Scientist: The target is a RelE/StbE replicon stabilization toxin from Archaeoglobaceae: MSFKVELSERAVKDLKKFGKKDLERVFKTIEKLDDPFSLDIKKIKGNIYRVKAGRKIRLIIEIDFKEMTVLVARIDWRDRVYDRL

The starting antibody Fv, numbered sequentially along each chain, is: VH: QVQLVESGGGVVRPGRSLRLSCAASGFTFSDYHMNWVRQAPGKGLEWVAYISLDGSEIYYRDSVKGRFTISRDDSKNTLYLQMNSLRTEDTAVYYCARDDFIVVSVGTLSYVMDVWGLGTTVTVSS VL: DIVMTQSPLSLSVTPGEPASISCRSSQSLIDHMGNNMLDWYLQKPGHSPQLLIYLASKRFSGVPDRFSGSGSGTEYTLKISRVEAEDVGVYYCMQAVSLSLTFGQGTKLEIK

The predicted pose of the binder on its target:
Amino acid sequence: MSFKVELSERAVKDLKKFGKKDLERVFKTIEKLDDPFSLDIKKIKGNIYRVKAGRKIRLIIEIDFKEMTVLVARIDWRDRVYDRL
Amino acid sequence: QVQLVESGGGVVRPGRSLRLSCAASGFTFSDYHMNWVRQAPGKGLEWVAYISLDGSEIYYRDSVKGRFTISRDDSKNTLYLQMNSLRTEDTAVYYCARDDFIVVSVGTLSYVMDVWGLGTTVTVSS
Amino acid sequence: DIVMTQSPLSLSVTPGEPASISCRSSQSLIDHMGNNMLDWYLQKPGHSPQLLIYLASKRFSGVPDRFSGSGSGTEYTLKISRVEAEDVGVYYCMQAVSLSLTFGQGTKLEIK
Repeated sequence: MSFKVELSERAVKDLKKFGKKDLERVFKTIEKLDDPFSLDIKKIKGNIYRVKAGRKIRLIIEIDFKEMTVLVARIDWRDRVYDRL
Repeated sequence: QVQLVESGGGVVRPGRSLRLSCAASGFTFSDYHMNWVRQAPGKGLEWVAYISLDGSEIYYRDSVKGRFTISRDDSKNTLYLQMNSLRTEDTAVYYCARDDFIVVSVGTLSYVMDVWGLGTTVTVSS
Repeated sequence: DIVMTQSPLSLSVTPGEPASISCRSSQSLIDHMGNNMLDWYLQKPGHSPQLLIYLASKRFSGVPDRFSGSGSGTEYTLKISRVEAEDVGVYYCMQAVSLSLTFGQGTKLEIK
């Protein structure tokens, strides 16, 4: 399946906290979100899922099956990402 | 109004140490990664060191690794470069530069050095 | 380290005429996302460097539209469509694809 991948304004701001190596891991993961179910994703609730970007980083995504769109809603450290849901 | 001002340069003999400071104003210093870049007299630009906004990633050019230490104190809005075992080839104007993150679109982004200081001169000679 | 080679190293231009500066890299500057990680800086006489172009072709804020960048992979070009007196200085390309940033040797632009 091929989904259109977008970042929320909050996710763009979230990117600023990561250094160069961590950001590289995040974008390698984002590249694969055009086929989100090829990844090890975990359903959180409704159309919201968690995706791992290496050991330390998590993405919160929203999948719109009607529009075939993946929205990256949040990007944070694994021990922080659920605090703001 | 965004400004970076370096200090701590001077004339020293080989083998001595200097500590450079870079004072930031007009922006939230703790939100930015930082670099040191130098320029030898009559020569081009040479990247020296990088520190991430939280200090968790630090990188050096090979020729200074083990001799120079980059650090930051966000409570003082100040970037530092501790230069030990100075050599004549370290003679240069040293600039600090803010590393800003620019996003054009999904998958199109870059880090750029968008704000540079005025420079401080380090001269290493006998 | 990635070696960046600029040509020409010196350029003398009549005001109002175009200028072109080339930058070649020892290896590809394309990152894992397909971006061309090449920046251009200008150092005016007596000043610190200032950013002109990033991602090979994007003008930084406040940079006049007479400046343009192009290229991909290992070959990049900065063009000035009509040189003005304020454009005098040394132009540097810089690769940002590796953690160890490297600059070209610089191109000095002068007015005839």

Colleague: All the structures and binding outcomes here are predicted, not measured.

Scientist: How does VH Y111D alter the interaction with the target?

Colleague: The predicted interaction is diminished. VH Tyr111, in CDR-H3, hydrogen-bonds to the backbone of target Phe18 and rests against target Leu23. With aspartate, no reliable bound arrangement emerges. A short, charged side chain probably suits that hydrophobic neighbour poorly. The starting design remains our reference.

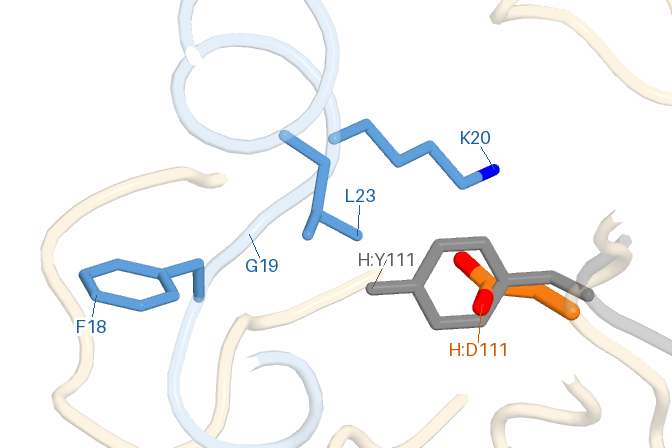
VH Y111D, with the old side chain gray, the new one orange, and target Phe18, Gly19, Lys20 and Leu23 blue. Dashes in these pictures mark polar contacts in a single prediction; the discussion ignores those that don't recur across predictions.

Scientist: Weaker or stronger: the binder with VH L53Y and VH L109W?

Colleague: Weaker, by prediction, so neither is kept. VH Leu53 in CDR-H2 touches target Lys17, and VH Leu109 in CDR-H3 touches target Phe27. With both enlarged, the binder cannot be placed with confidence. Crowding is plausible, but either edit could be responsible.

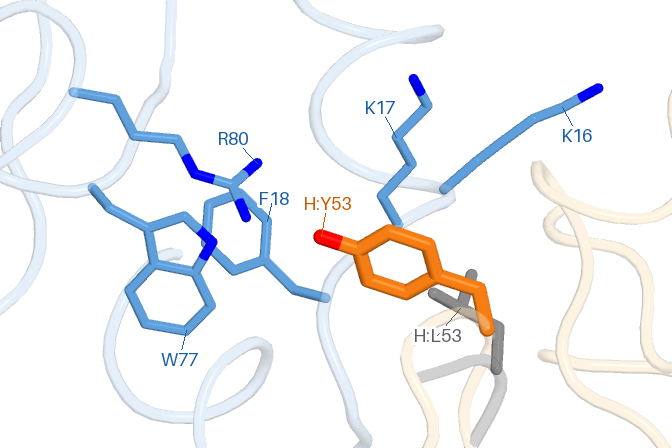
VH L53Y near target Lys16, Lys17 and Phe18.

Scientist: Can I order VH L109Y without worrying about losing binding?

Colleague: Yes, predicted binding improves greatly. Leucine reaches only target Phe27, whereas tyrosine covers Leu23 as well, apparently fitting this hydrophobic helix face better. Elsewhere, VH Phe101 picks up target Phe27, VH Val106 target Val5, and VL Leu99 target Lys21. This becomes the reference.

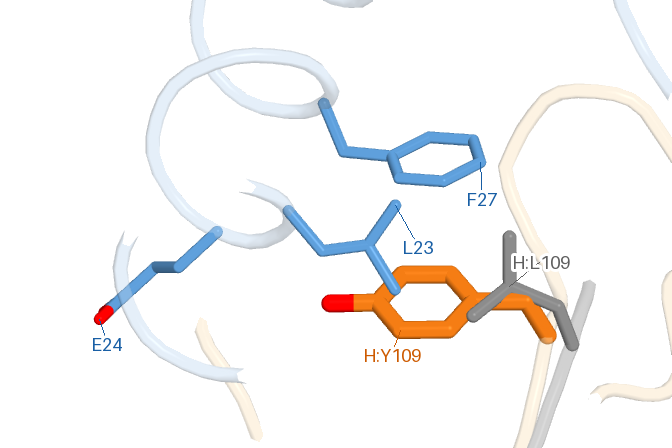
VH L109Y beside target Leu23, Glu24 and Phe27.

Scientist: Evaluate the effect of VH Y109F with VL L99Y on affinity.

Colleague: Computed affinity decreases, and the reference stands. VH Phe109 keeps target Phe27 but loses Leu23. In CDR-L3, VL Tyr99 retains leucine's contacts with target Lys20 and Lys21 and adds a hydrogen bond to Glu24, while VH Tyr59 loses target Lys21. The missing hydroxyl at VH 109 may matter, but this round cannot separate the edits.

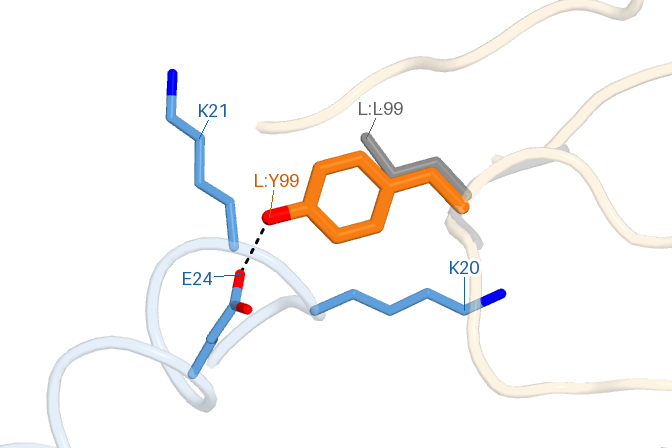
VL L99Y beside target Lys20, Lys21 and Glu24.

Scientist: Could VH F101L cost the binder some of its grip?

Colleague: No, the modelled grip tightens a great deal. At this CDR-H3 position, leucine keeps the contacts with target Leu15, Lys16 and Leu23 and gives up Phe27. Next door, VH Asp100 gains a salt bridge to target Lys16. The smaller side chain may let the loop settle more comfortably against the helices. It joins the reference.

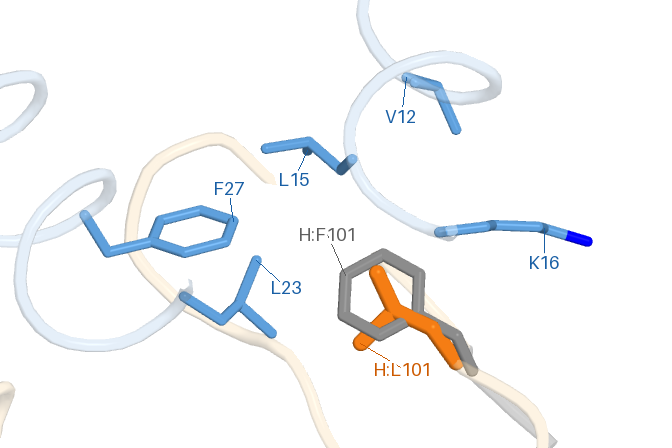
VH F101L among target Leu15, Lys16, Leu23 and Phe27.

Scientist: What does VH L101W do to the interaction?

Colleague: It is sharply diminished in the prediction. Tryptophan touches the same target residues as leucine, Leu15, Lys16 and Leu23, and reaches Phe27 too. That extra reach probably comes with more bulk than the site comfortably takes, so leucine stays.

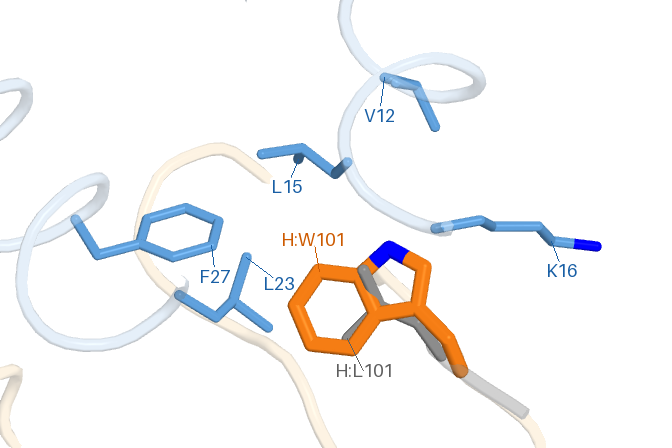
VH L101W among target Leu15, Lys16, Leu23 and Phe27.

Scientist: Is the binder weaker or stronger with VH V106P?

Colleague: Neither, as predicted. VH Val106 in CDR-H3 lies against Val5 and Glu6 on a target strand, and proline lies against Val5 and Leu7. One small nonpolar side chain seems to stand in for another. The reference keeps valine.

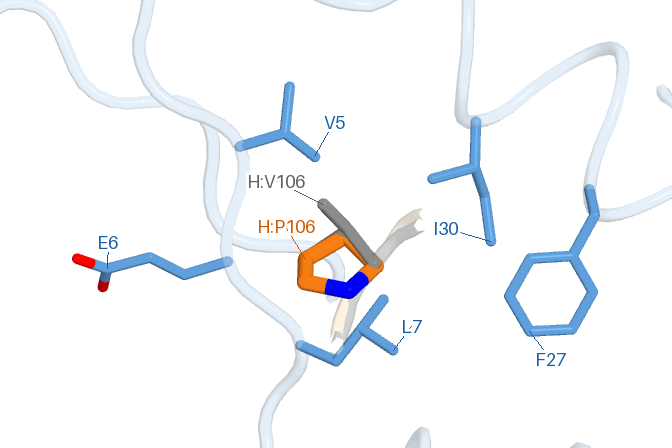
VH V106P near target Val5, Glu6 and Leu7.

Scientist: Can I combine VH V106P with VL H32Y without losing binding?

Colleague: Yes, binding is expected to hold steady. Proline now touches target Val5, Glu6 and Leu7. In CDR-L1, VL Tyr32 keeps histidine's contacts with target Glu24 and Lys28 and adds Phe27. The added contacts bring no clear benefit, and neither edit is carried forward.

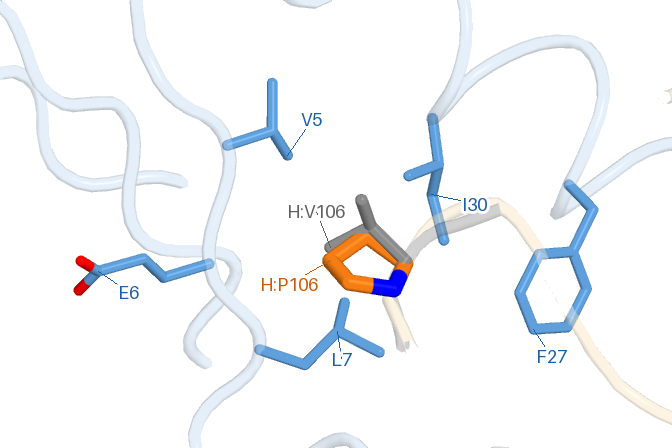
VH V106P with target Val5, Glu6, Leu7, Phe27 and Ile30.

Scientist: How does VH E57L affect affinity?

Colleague: Predicted affinity falls steeply. VH Glu57 in CDR-H2 sits against target Gly19, Lys20 and Lys21 and hydrogen-bonds to the backbone of Lys20, Lys21 and Asp22. A carboxylate suits the exposed amides at the start of a helix, which seems to outweigh target Asp22's nearby negative charge. Leucine makes no lasting contact, and VH Tyr50 and Tyr111 lose their packing against target Lys20. New bonds from the VL backbone to that lysine do not compensate, so glutamate stays.

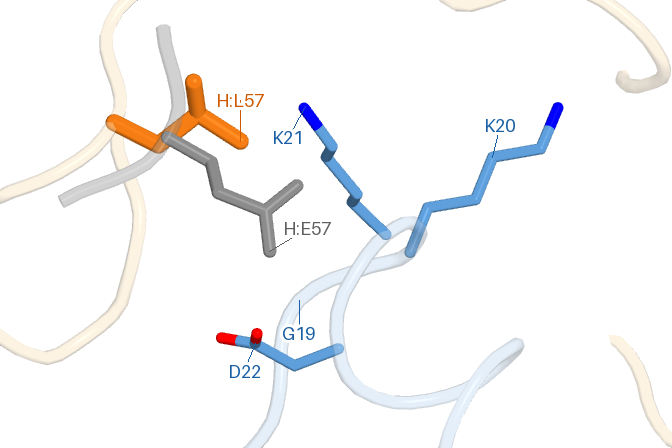
VH E57L beside target Gly19, Lys20, Lys21 and Asp22.

Scientist: Could VH D54F loosen the grip?

Colleague: No, the computed grip stays about as before. VH Asp54 in CDR-H2 only grazes target Trp77, and phenylalanine finds no consistent partner. The position looks peripheral, and the reference is unchanged.

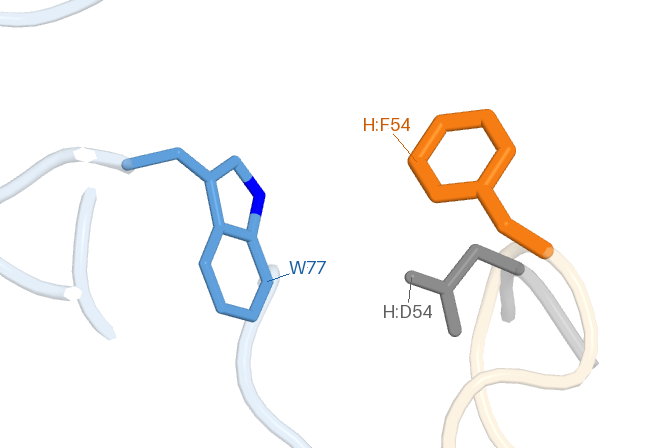
VH D54F with target Trp77.

Scientist: How do VH Y111I and VL M33F together alter the interaction?

Colleague: The predicted interaction is enhanced, and both enter the reference. VH Ile111 gives up tyrosine's hydrogen bond to target Phe18 but still packs against Lys20 and Leu23. In CDR-L1, VL Met33 touches only target Glu31, while phenylalanine spans Phe27, Lys28 and Glu31.

Around them, VH Tyr50 gains a hydrogen bond to the target's Lys20 backbone, VH Val103 reaches target Phe27, and VL His32 trades contact with target Glu24 for a hydrogen bond to Glu31. Broader coverage of the helix may explain the gain, though neither edit can be credited alone.

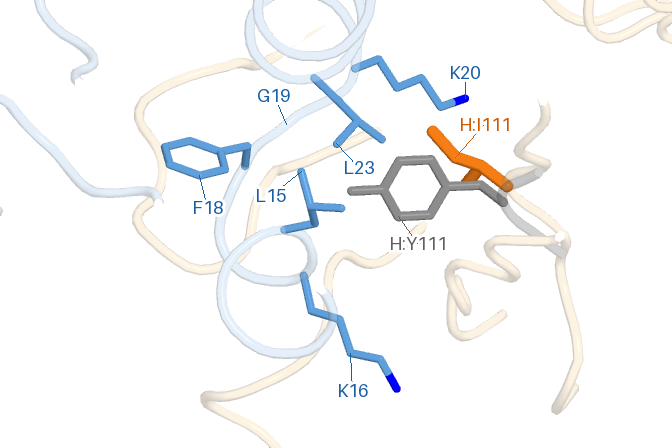
VH Y111I near target Phe18, Lys20 and Leu23.

Scientist: Weaker or stronger with VL L99Y on its own?

Colleague: Neither, in the prediction, so leucine remains. Both side chains lie against target Lys20 and Lys21. Tyrosine adds a hydrogen bond to target Glu24, which may merely replace bonds to water. This points toward VH Y109F as the cause of the earlier paired loss, although the reference has since changed.

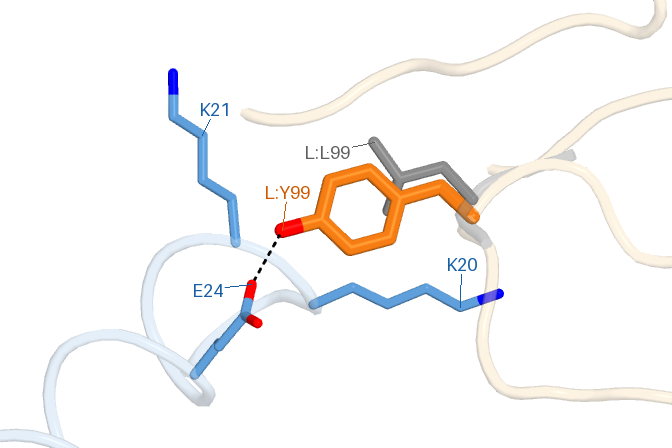
VL L99Y with target Lys20, Lys21 and Glu24.

Scientist: Can I order VH Y109E without risking binding?

Colleague: No, predicted binding drops heavily. Glutamate still touches target Phe27 but not Leu23. VH Leu101 also loses target Lys16, and VH Val103 loses target Phe27. A charge is probably a poor substitute for a ring on this hydrophobic patch, so tyrosine is retained.

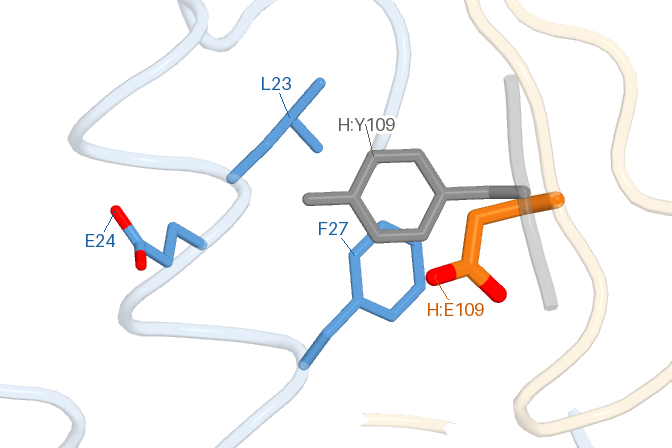
VH Y109E beside target Leu23, Glu24 and Phe27.

Scientist: Evaluate the effect of VH D100Q on affinity.

Colleague: There is no discernible effect on computed affinity. The salt bridge from VH Asp100 to target Lys16 gives way to a glancing contact. Aspartate stays, but the bridge seems dispensable, which suggests it is not the main reason VH F101L helps.

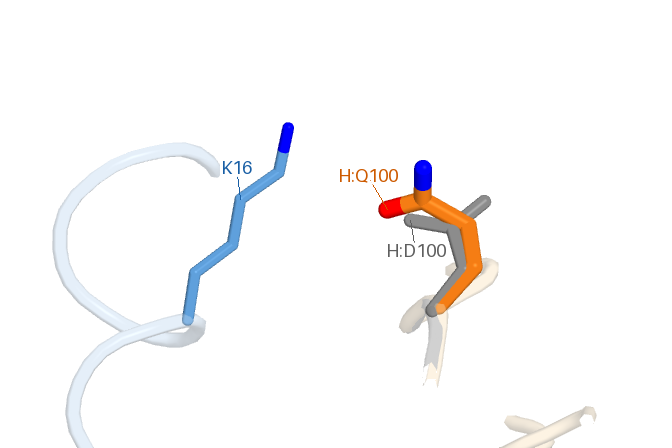
VH D100Q near target Lys16.

Scientist: Could VH L101F with VH V106P cost some grip?

Colleague: Yes, the modelled grip loosens greatly, and both are set aside. VH Phe101 adds target Phe27 to leucine's contacts, while VH Pro106 only brushes the strand that valine packs against. The VH Asp100 salt bridge goes, as do the contacts of VH Val103 with target Phe27 and VH Ile111 with target Lys20. Given the earlier single edits, phenylalanine is the likelier cause.

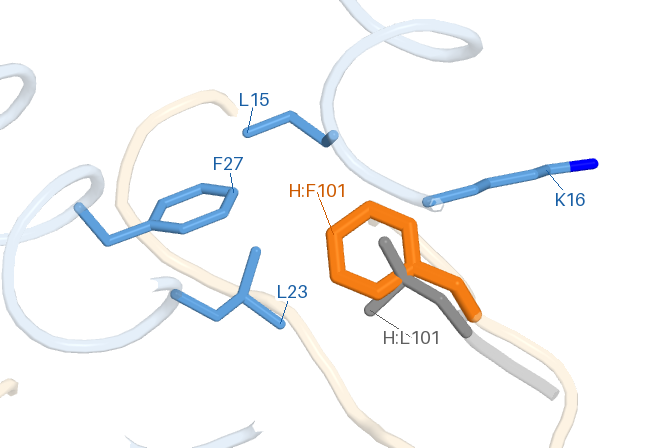
VH L101F among target Leu15, Lys16, Leu23 and Phe27.

Scientist: How does VL L99D change the interaction?

Colleague: It is predicted to diminish, so leucine stays. VL Leu99 rests against target Lys20 and Lys21, whereas aspartate hardly reaches Lys20 and forms no salt bridge. VH Tyr50's hydrogen bond and VH Ile111's contact with that lysine also disappear. These lysines seem to offer their hydrocarbon stems for packing here, so an opposite charge is not enough.

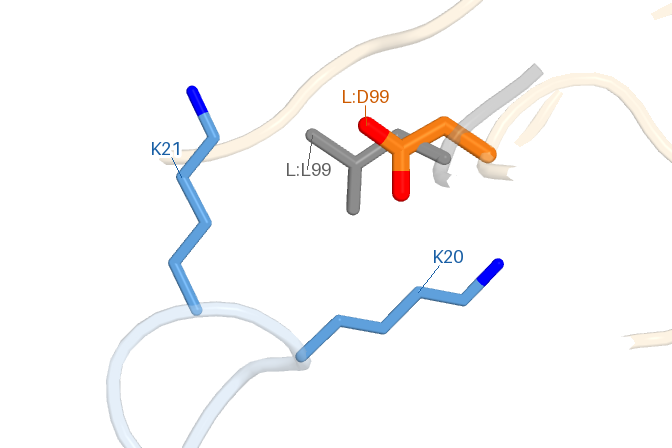
VL L99D beside target Lys20 and Lys21.

Scientist: Weaker or stronger: the binder with VH L101Y and VL F33H?

Colleague: Much weaker, by prediction, and neither is adopted. VH Tyr101 touches the same residues as leucine. VL His33 keeps target Phe27 and Glu31, hydrogen-bonding to the latter, but loses Lys28, and VH Val103 loses target Phe27. The result fits the poor showing of other rings at VH 101, though the VL edit may contribute.

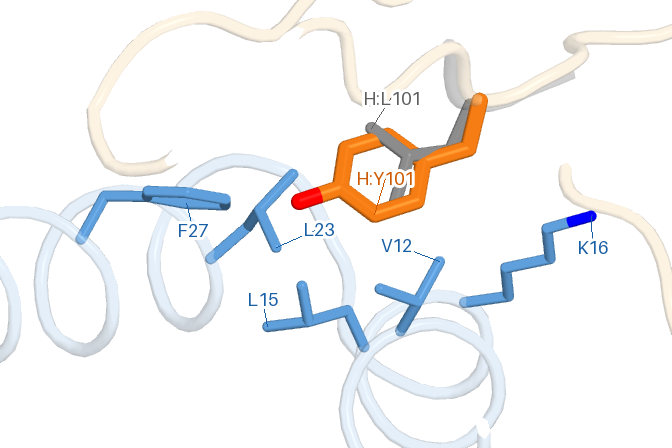
VH L101Y among target Leu15, Lys16, Leu23 and Phe27.

Scientist: Can I order VH N35L and expect to keep binding?

Colleague: No, computed binding drops sharply, so asparagine stays. Neither side chain at this CDR-H1 position holds a contact with the target. Yet VH Tyr50 lets go of target Lys20, and VH Glu57 loses its bond to that residue's backbone. VH Tyr109 gains hydrogen bonds to target Lys20 and Glu24, and VH Val106 reaches target Phe27, without making up the loss. Direct contacts cannot explain this, but VH Asn35 may support the neighbouring loops.

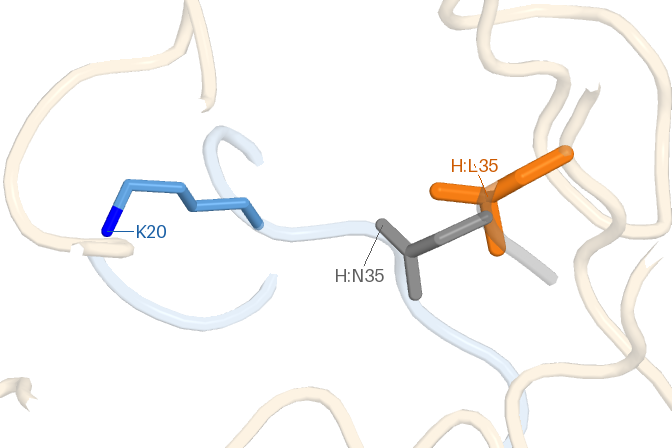
VH N35L with target Lys20.

Scientist: Which design ranks highest overall?

Colleague: The one carrying VH F101L, L109Y and Y111I with VL M33F, which is predicted to bind far better than the start: VH: QVQLVESGGGVVRPGRSLRLSCAASGFTFSDYHMNWVRQAPGKGLEWVAYISLDGSEIYYRDSVKGRFTISRDDSKNTLYLQMNSLRTEDTAVYYCARDDLIVVSVGTYSIVMDVWGLGTTVTVSS VL: DIVMTQSPLSLSVTPGEPASISCRSSQSLIDHFGNNMLDWYLQKPGHSPQLLIYLASKRFSGVPDRFSGSGSGTEYTLKISRVEAEDVGVYYCMQAVSLSLTFGQGTKLEIK

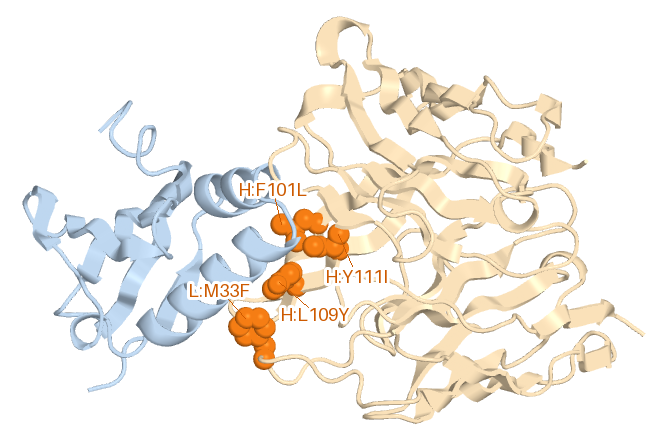
The final complex, with the target pale blue, the binder pale orange, and side chains that differ from the start as orange spheres.

Scientist: So what does this target want from a binder?

Colleague: The predictions favor well-fitted hydrophobic cover over target Leu15, Leu23 and Phe27, with leucine at VH 101 and tyrosine at VH 109. Isoleucine at VH 111 and phenylalanine at VL 33 are favored as a pair, covering the helix from target Lys20 to Glu31. At the start of that helix, they favor VH Glu57 bonding to the backbone and an uncharged side chain at VL 99 lying along the lysines, with VH Asn35 preserved.

They disfavor aromatic rings at VH 101, acidic residues at VH 109, VH 111 and VL 99, and leucine at VH 35 or VH 57. VH 54, 100 and 106 tolerate the single edits tried. An added contact or hydrogen bond does not by itself improve predicted binding, and fit against the target's helices appears to matter more.